# Nanobody variants against a molybdopterin converting factor subunit

The target is the small subunit of molybdopterin converting factor from Chloracidobacterium.

Target sequence: MAVTIELSSVYLPLTDNQRAVTVEATTVGEALRKLTEKYTKLSKEIYNGRGLRQPSVSIYVNSRDINTLDDINTRLENGDVVTVVPSVGWKRPYGTI

Starting nanobody, numbered sequentially along its chain: ELQLVESGGGLVQAGGSLTVSCAASGSTSRIHKMGWSRQAPGKERELVAEISNDGRTNYADTVKGRFTISRDNAKNTLYLQMNSLKPEDTAMYYCAAITLDSRGLYRDIYWGQGTQVTVSG

Predicted complex (target, then binder):
Amino acid sequence: MAVTIELSSVYLPLTDNQRAVTVEATTVGEALRKLTEKYTKLSKEIYNGRGLRQPSVSIYVNSRDINTLDDINTRLENGDVVTVVPSVGWKRPYGTI
Amino acid sequence: ELQLVESGGGLVQAGGSLTVSCAASGSTSRIHKMGWSRQAPGKERELVAEISNDGRTNYADTVKGRFTISRDNAKNTLYLQMNSLKPEDTAMYYCAAITLDSRGLYRDIYWGQGTQVTVSG
């Protein structure tokens, strides 16, 4: 499944100014893994030291928060858009304050 | 782009009340959700309250019953009414907004510069 990962502008310093990345993935977890393998500095923003998703990041498949779906196990279809954005109220990623 | 400017911070005695405001300008039609966070010296920034476009609110447990978030859509202004203030509420208060593109898919987030609230006594 070819899916597009679109990133909040706050992550640009960690992704060599790339706002969108296309990956082959069948689940959100697989898509995020491929994203962070390409941009290793982004890994700390998405995962904690135990490999669990940080609560400081919100992830959407198309228009729906994965918290209302199967989280990282949410299945993806060809042409799906996965959006990664900081959650309101948490520290901004890289370059905060 | 979207700009957020907080105001209304100041010094207040414990037990007092204060309203802080956040004026949004620029691409305000794309605002999907707004909220307040705060950061005290030496502590991590924490969520205080948020309000979605549909009017649903969420509050941190430490402020429930004392703080009320509201939004004036005509003025694109977010408010936080803070009652029964405690010294522990002393912090820099930051406004934030989540935007959504015309497809309803791409999300981004903007923060203001903050307004200081200091609770004495």
């Amino acid at each position: 499944m070819a899916v597009t990962i679109e990133l909040s502008s706050v992550y640009l310093p960690l992704t060599d100014n790339q706002r969108a990345v296309t990956v082959e993935a069948t689940t959100v977890g697989e898509a995020l893994r491929k994203l962070t393998e390409k941009y290793t500095k982004l890994s700390k923003e998405i995962y904690n030291g135990r490999g669990l998703r940080q609560p400081s990041v919100s992830i959407y498949v198309n228009s729906r928060d994965i918290n209302t779906l199967d989280d990282i196990n949410t299945r993806l279809e060809n042409g799906d858009v996965v959006t990664v954005v900081p959650s309101v109220g948490w520290k901004r990623p890289y370059g905060t304050i | 782009e979207l700009q957020l400017v907080e105001s209304g911070g100041g010094l207040v005695q414990a037990g007092g009340s204060l309203t802080v405001s956040c004026a949004a300008s620029g691409s305000t039609s794309r605002i999907h959700k707004m909220g307040w966070s705060r950061q005290a010296p030496g502590k991590e920034r924490e969520l205080v309250a948020e309000i979605s476009n549909d009017g649903r609110t969420n509050y941190a447990d430490t402020v429930k019953g004392r703080f009320t978030i509201s939004r004036d859509n005509a003025k694109n202004t977010l408010y936080l009414q803070m009652n029964s203030l405690k010294p522990e509420d002393t912090a820099m208060y930051y406004c934030a907004a989540i935007t959504l593109d015309s497809r309803g898919l791409y999300r981004d987030i903007y923060w203001g510069q903050g307004t200081q609230v200091t609770v004495s006594g």

All structures and changes in binding here are computed predictions, and none has been checked by measurement.

## Round 1: arginine 107 to isoleucine

Swapping arginine 107 to isoleucine makes for a far worse predicted binder. In the parent sequence, the best design so far, this arginine sits in the binding loop CDR3 and rests against target Tyr60 and Val85. Isoleucine branches close to the backbone and may fit that surface poorly, but the variant cannot be placed reliably on the target. The swap is dropped.

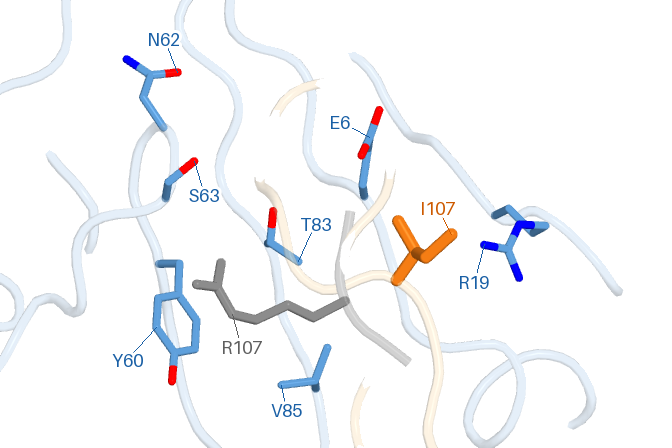
Arginine 107 (old side chain, gray) to isoleucine (new, orange), with target residues including Tyr60 and Val85 in blue. In every panel, a dashed line is a polar contact in that particular model; some don't hold up in repeat predictions, and the text doesn't count them.

## Round 2: glutamate 50 to leucine, alanine 96 to isoleucine, arginine 107 to valine

Relative to the parent sequence, these swaps greatly weaken the modelled association and are discarded. Binder Glu50 in CDR2 and Ala96 in CDR3 only graze target Val88 beforehand, while Arg107 meets target Tyr60 and Val85. No dependable complex emerges, and the blame cannot be assigned to one swap.

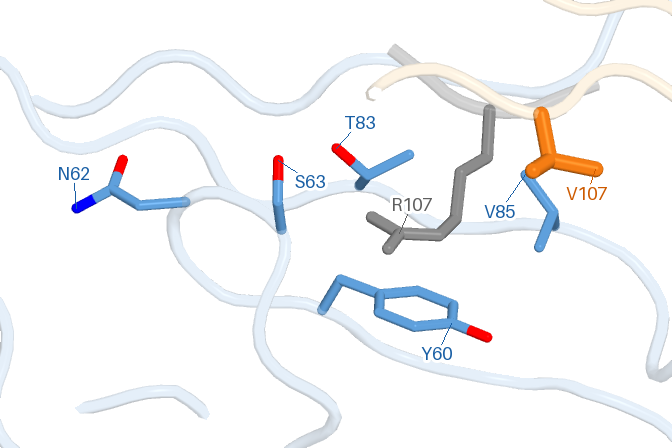
Arginine 107 to valine, near target Tyr60, Thr83 and Val85.

## Round 3: isoleucine 98 to leucine, leucine 105 to valine, arginine 107 to phenylalanine

This variant's predicted grip is far looser, so the parent sequence stays. In its CDR3, Ile98 touches target Val88, Leu105 lies against target Asn62 and Val81, and Arg107 covers target Tyr60 and Val85. The new contacts are uncertain, but hydrophobic character alone seems insufficient.

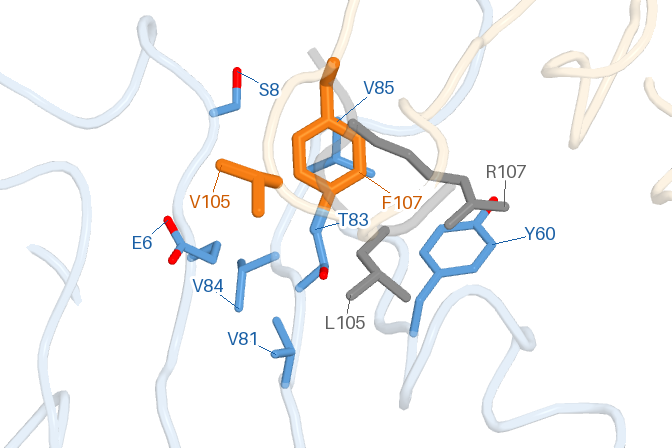
Arginine 107 to phenylalanine and leucine 105 to valine, near target Tyr60, Val81 and Val85.

## Round 4: tyrosine 106 to serine

Following tyrosine 106 to serine, the nanobody is expected to bind about as strongly as before. The CDR3 tyrosine lies along target Glu6, Leu7, Ser8 and Arg19 and hydrogen-bonds to the target backbone. Serine bonds to target Glu6 instead, and binder Arg107 picks up target Thr83. The ring appears dispensable, though the swap is not kept.

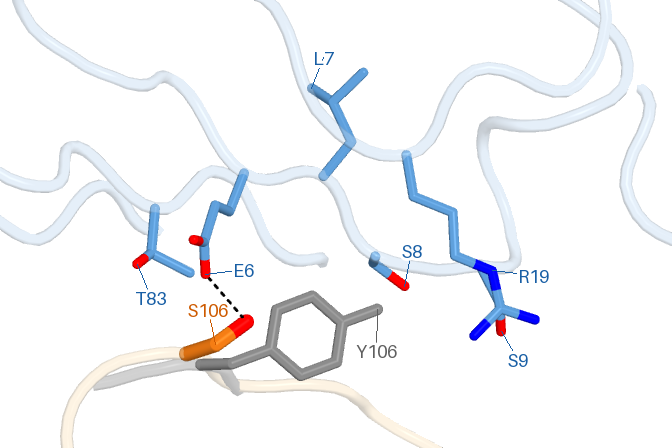
Tyrosine 106 to serine, beside target Glu6 through Ser9 and Arg19.

## Round 5: arginine 103 to lysine

As a result of arginine 103 to lysine, much predicted affinity is lost, and arginine stays. This CDR3 residue forms a salt bridge with target Glu6, whereas the variant finds no convincing placement. Lysine keeps the charge, so arginine's reach or its forked hydrogen-bonding tip probably matters.

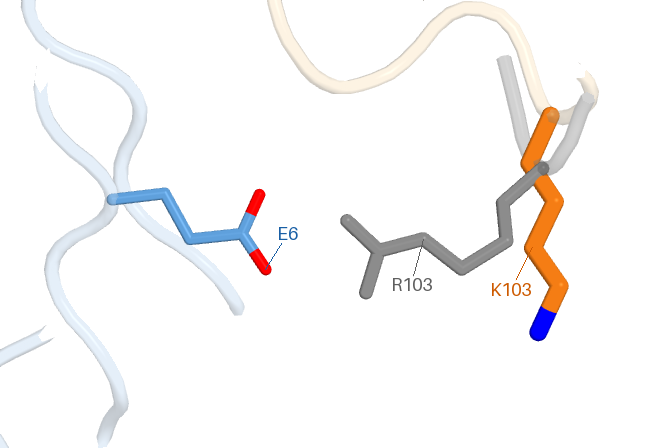
Arginine 103 to lysine, with target Glu6.

## Round 6: aspartate 108 to glutamate

Aspartate 108 to glutamate makes for an essentially unchanged binder in the predictions. At this CDR3 position, either acid hydrogen-bonds to target Ser8 and Ser9, suggesting that these serines accept a carboxylate at either length. The parent sequence keeps aspartate.

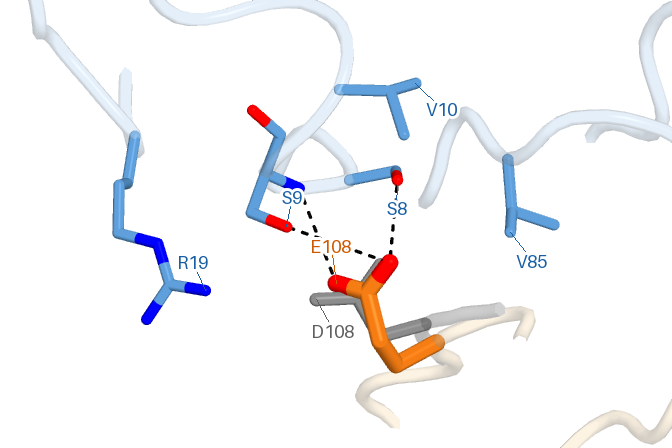
Aspartate 108 to glutamate, beside target Ser8 and Ser9.

## Round 7: alanine 96 to lysine

Alanine 96 to lysine sharply weakens the computed association and is dropped. Alanine just brushes target Val88. A long, charged side chain may be hard to bury beside that valine, although no trustworthy structure shows where the lysine goes.

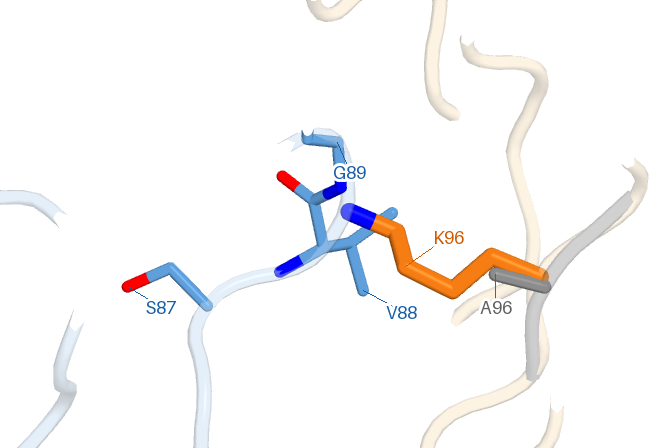
Alanine 96 to lysine, overlaid on the parent's pose near target Ser87, Val88 and Gly89.

## Round 8: arginine 107 to leucine

With arginine 107 swapped to leucine, the predicted grip is far tighter, and this variant becomes the parent sequence. Leucine keeps contact with target Tyr60 and trades Val85 for Ser63 and Thr83. In CDR1, binder His32 gains a hydrogen bond to the backbone of target Ser63, and binder Lys33 reaches target Val88.

An uncharged side chain plausibly suits the exposed strand surface around target Tyr60. Yet isoleucine, with the same atoms arranged differently, fares badly in round 1, so shape appears decisive.

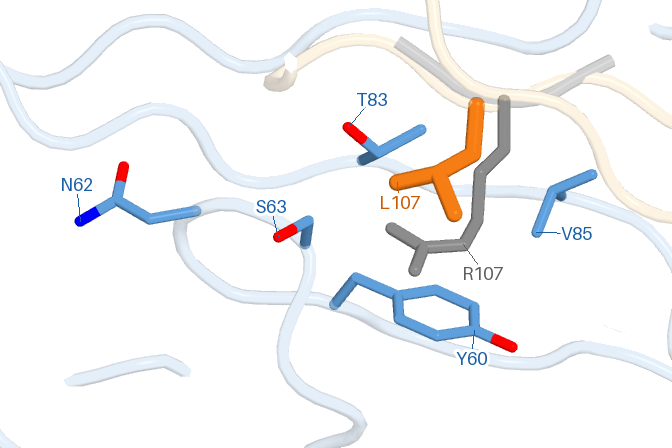
Arginine 107 to leucine, near target Tyr60, Ser63 and Thr83.

## Round 9: tyrosine 106 to proline

Following tyrosine 106 to proline, the nanobody is predicted to bind more strongly, and the swap is carried forward. Tyrosine lies against target Glu6, Leu7 and Thr83, whereas proline occupies the patch formed by target Tyr60, Ser63 and Thr83. Binder Leu107 leaves target Tyr60 for Glu6 and Leu7, and binder Leu105 loses its backbone hydrogen bond to target Thr83. Proline restricts the backbone and may stabilize this rearranged loop enough to outweigh the lost bonding.

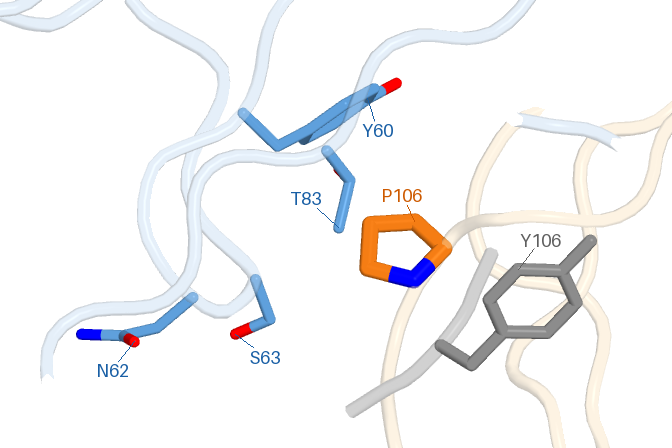
Tyrosine 106 to proline, with the old binder overlaid on the new pose near target Tyr60, Ser63 and Thr83.

## Round 10: alanine 96 to methionine, leucine 105 to proline, leucine 107 to isoleucine

These swaps cost a great deal of predicted affinity and are discarded. In the parent sequence, Ala96 touches target Val88, Leu105 meets target Glu6, Val81 and Thr83, and the Leu107 backbone bonds to target Ser8. Crowding or a distorted loop could be responsible, but the variant's arrangement is unresolved.

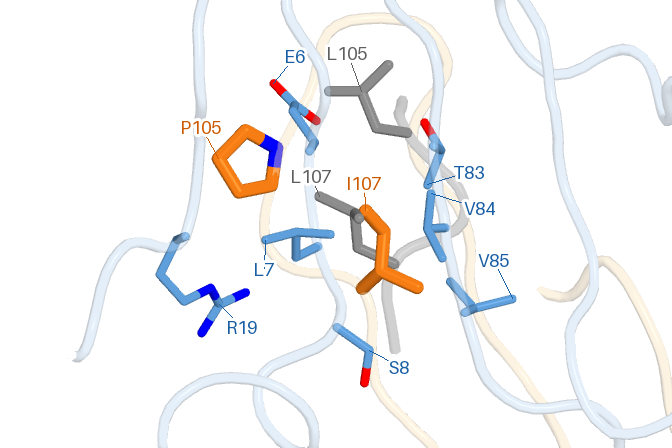
Leucine 107 to isoleucine and leucine 105 to proline, near target Glu6, Ser8 and Thr83.

## Round 11: isoleucine 109 to proline

Isoleucine 109 to proline makes for a worse modelled binder, so the parent sequence stands. This CDR3 isoleucine spans target Val85 and Pro86, while proline reaches only Pro86. Binder His32, Lys33 and Ser37 also lose packing, which gains elsewhere apparently fail to offset.

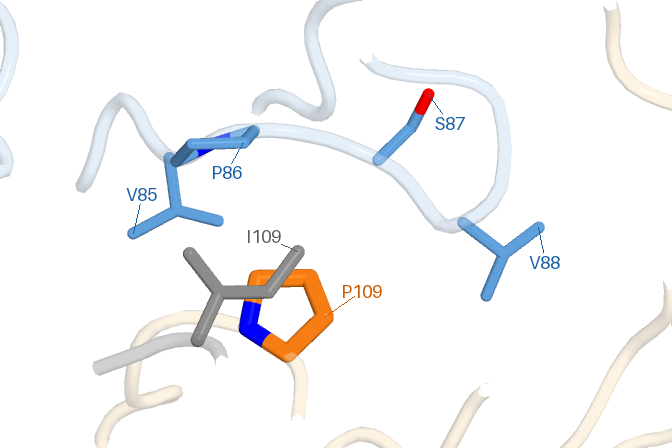
Isoleucine 109 to proline, beside target Val85 and Pro86.

## Round 12: glutamate 50 to tyrosine

Relative to the parent sequence, glutamate 50 to tyrosine greatly weakens the predicted association and is dropped. The glutamate now sits against target Val88. A bulky ring may not fit there, though the model is too uncertain to show a clash.

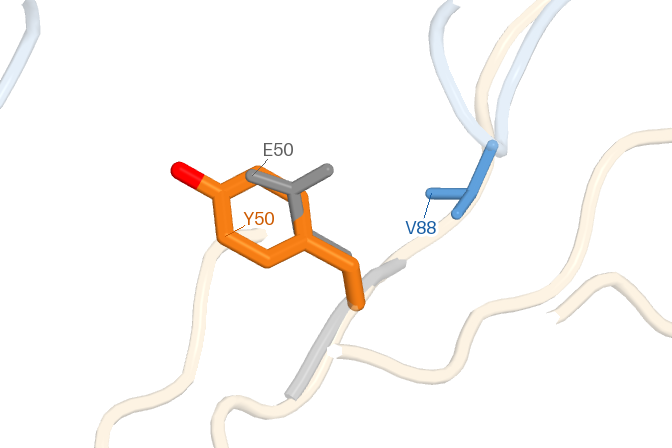
Glutamate 50 to tyrosine, overlaid on the parent's pose beside target Val88.

## Round 13: glutamate 50 to arginine

The arginine 50 variant's computed grip is far looser, and glutamate stays against target Val88. The new contacts cannot be established. Arginine and tyrosine both add bulk and remove a negative charge, so either effect could explain the losses.

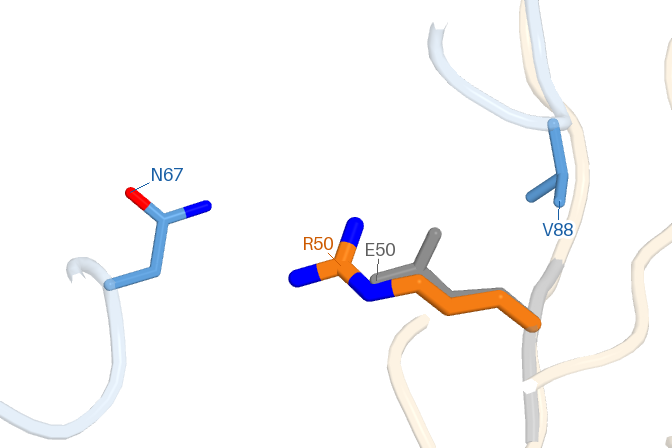
Glutamate 50 to arginine, overlaid on the parent's pose near target Asn67 and Val88.

## Round 14: histidine 32 to phenylalanine, isoleucine 98 to leucine, proline 106 to tyrosine

Following these swaps, the nanobody is expected to bind far more weakly, and none is kept. In the parent sequence, His32 and Pro106 both contact target Tyr60 and Ser63, and Ile98 touches target Val88. Phenylalanine cannot supply histidine's side-chain hydrogen bond, but with several swaps and no settled structure, the cause remains open.

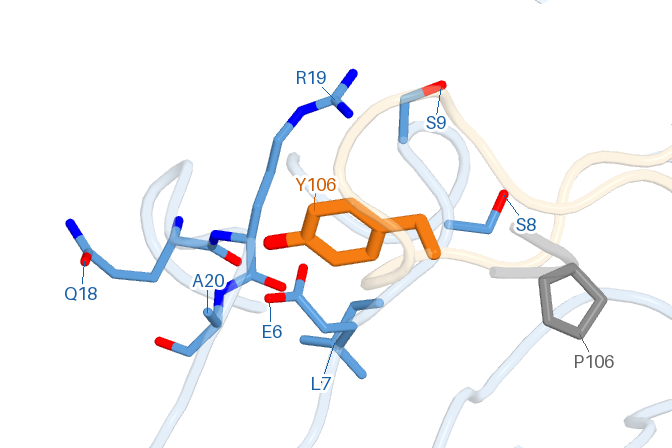
Proline 106 to tyrosine, overlaid on the parent's pose near target Glu6 through Ser9 and Arg19.

## Round 15: lysine 33 to asparagine, serine 52 to tyrosine, isoleucine 109 to proline

As a result of these swaps, predicted affinity is gained, and all three enter the parent sequence. The nanobody shifts on the target. Position 33 gives up a salt bridge to target Asp65 and contact with Val88 for a hydrogen bond to target Tyr60. In CDR2, where Ser52 has no lasting contact, tyrosine lies across target Asp65, Asn67 and Thr68 and hydrogen-bonds to Asn67. Binder Asp54 gains a salt bridge with target Arg64.

Binder Pro109 again touches target Pro86 without Val85. Since that swap alone is unfavorable in round 11, the other two may compensate for it or change its effect.

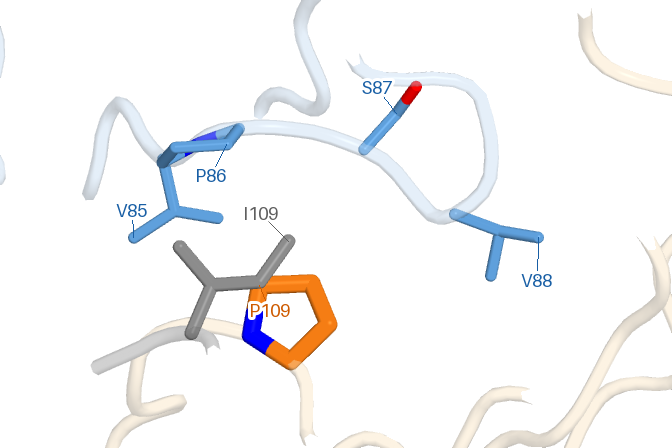
Isoleucine 109 to proline, alongside target Val85 through Val88.

## Round 16: tyrosine 52 to glutamine

Tyrosine 52 to glutamine makes for a worse predicted binder, so tyrosine stays. Glutamine bonds to target Asp65 and touches Thr68 but loses Asn67. The salt bridge from binder Asp54 also disappears, as does a hydrogen bond from binder Trp111 to the backbone of target Val88. The broad ring probably steadies the interface better than a flexible amide.

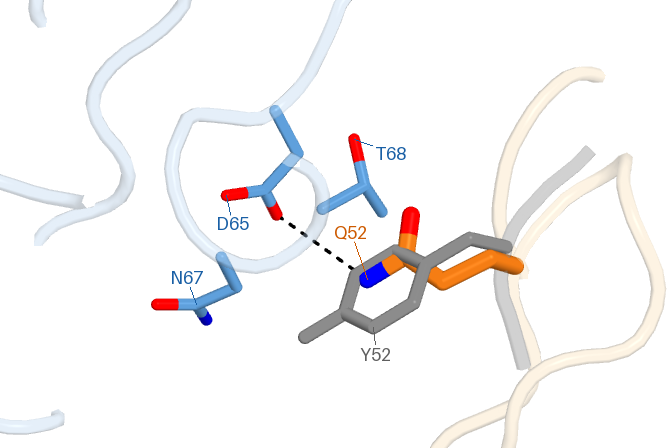
Tyrosine 52 to glutamine, near target Asp65, Asn67 and Thr68.

## Round 17: arginine 56 to glutamine

Arginine 56 to glutamine leaves the modelled association about the same and is not adopted. At this CDR2 position, glutamine still touches target Thr68. It removes a positive charge near target Arg64 but also loses a hydrogen bond to the Thr68 backbone, and these effects may cancel.

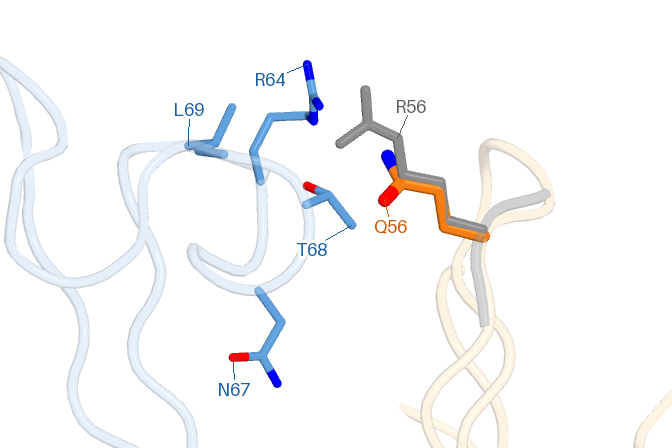
Arginine 56 to glutamine, near target Arg64 and Thr68.

## What this target wants from a binder

The best design comes from round 15 and is predicted to bind far better than the start, with a confidently modelled interface. It carries lysine 33 to asparagine, serine 52 to tyrosine, tyrosine 106 to proline, arginine 107 to leucine and isoleucine 109 to proline.

Final sequence: ELQLVESGGGLVQAGGSLTVSCAASGSTSRIHNMGWSRQAPGKERELVAEIYNDGRTNYADTVKGRFTISRDNAKNTLYLQMNSLKPEDTAMYYCAAITLDSRGLPLDPYWGQGTQVTVSG

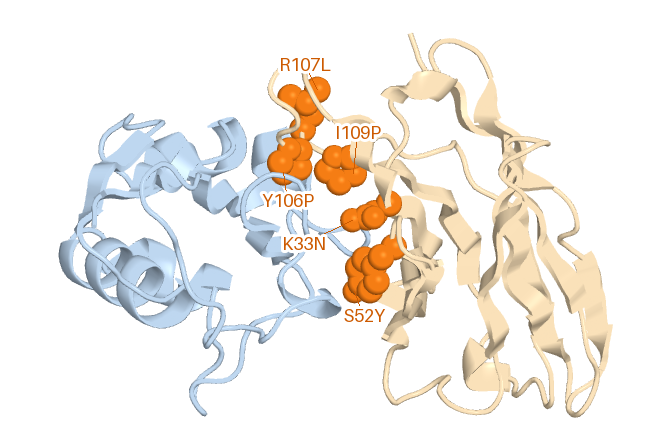
The whole final complex, with the target pale blue, the binder pale orange and side chains that differ from the start as orange spheres.

The predictions favor a CDR3 shaped to the target's strands, with binder Leu105 on target Val81, Pro106 on target Tyr60 and Thr83, and Arg103 paired with target Glu6. Leucine is preferred at binder position 107, although it has no clear contact in the final model and may act through loop shape. In CDR2, the predictions favor tyrosine at 52, against target Asp65, Asn67 and Thr68. Binder Asn33 and Pro109 are supported only in combination with that tyrosine.

Binder position 108 accepts either acid, and 56 accepts arginine or glutamine. The predictions argue against lysine at 103, against side chains that branch near the backbone at 107, and against replacing binder Glu50 or Ala96 with larger residues beside target Val88.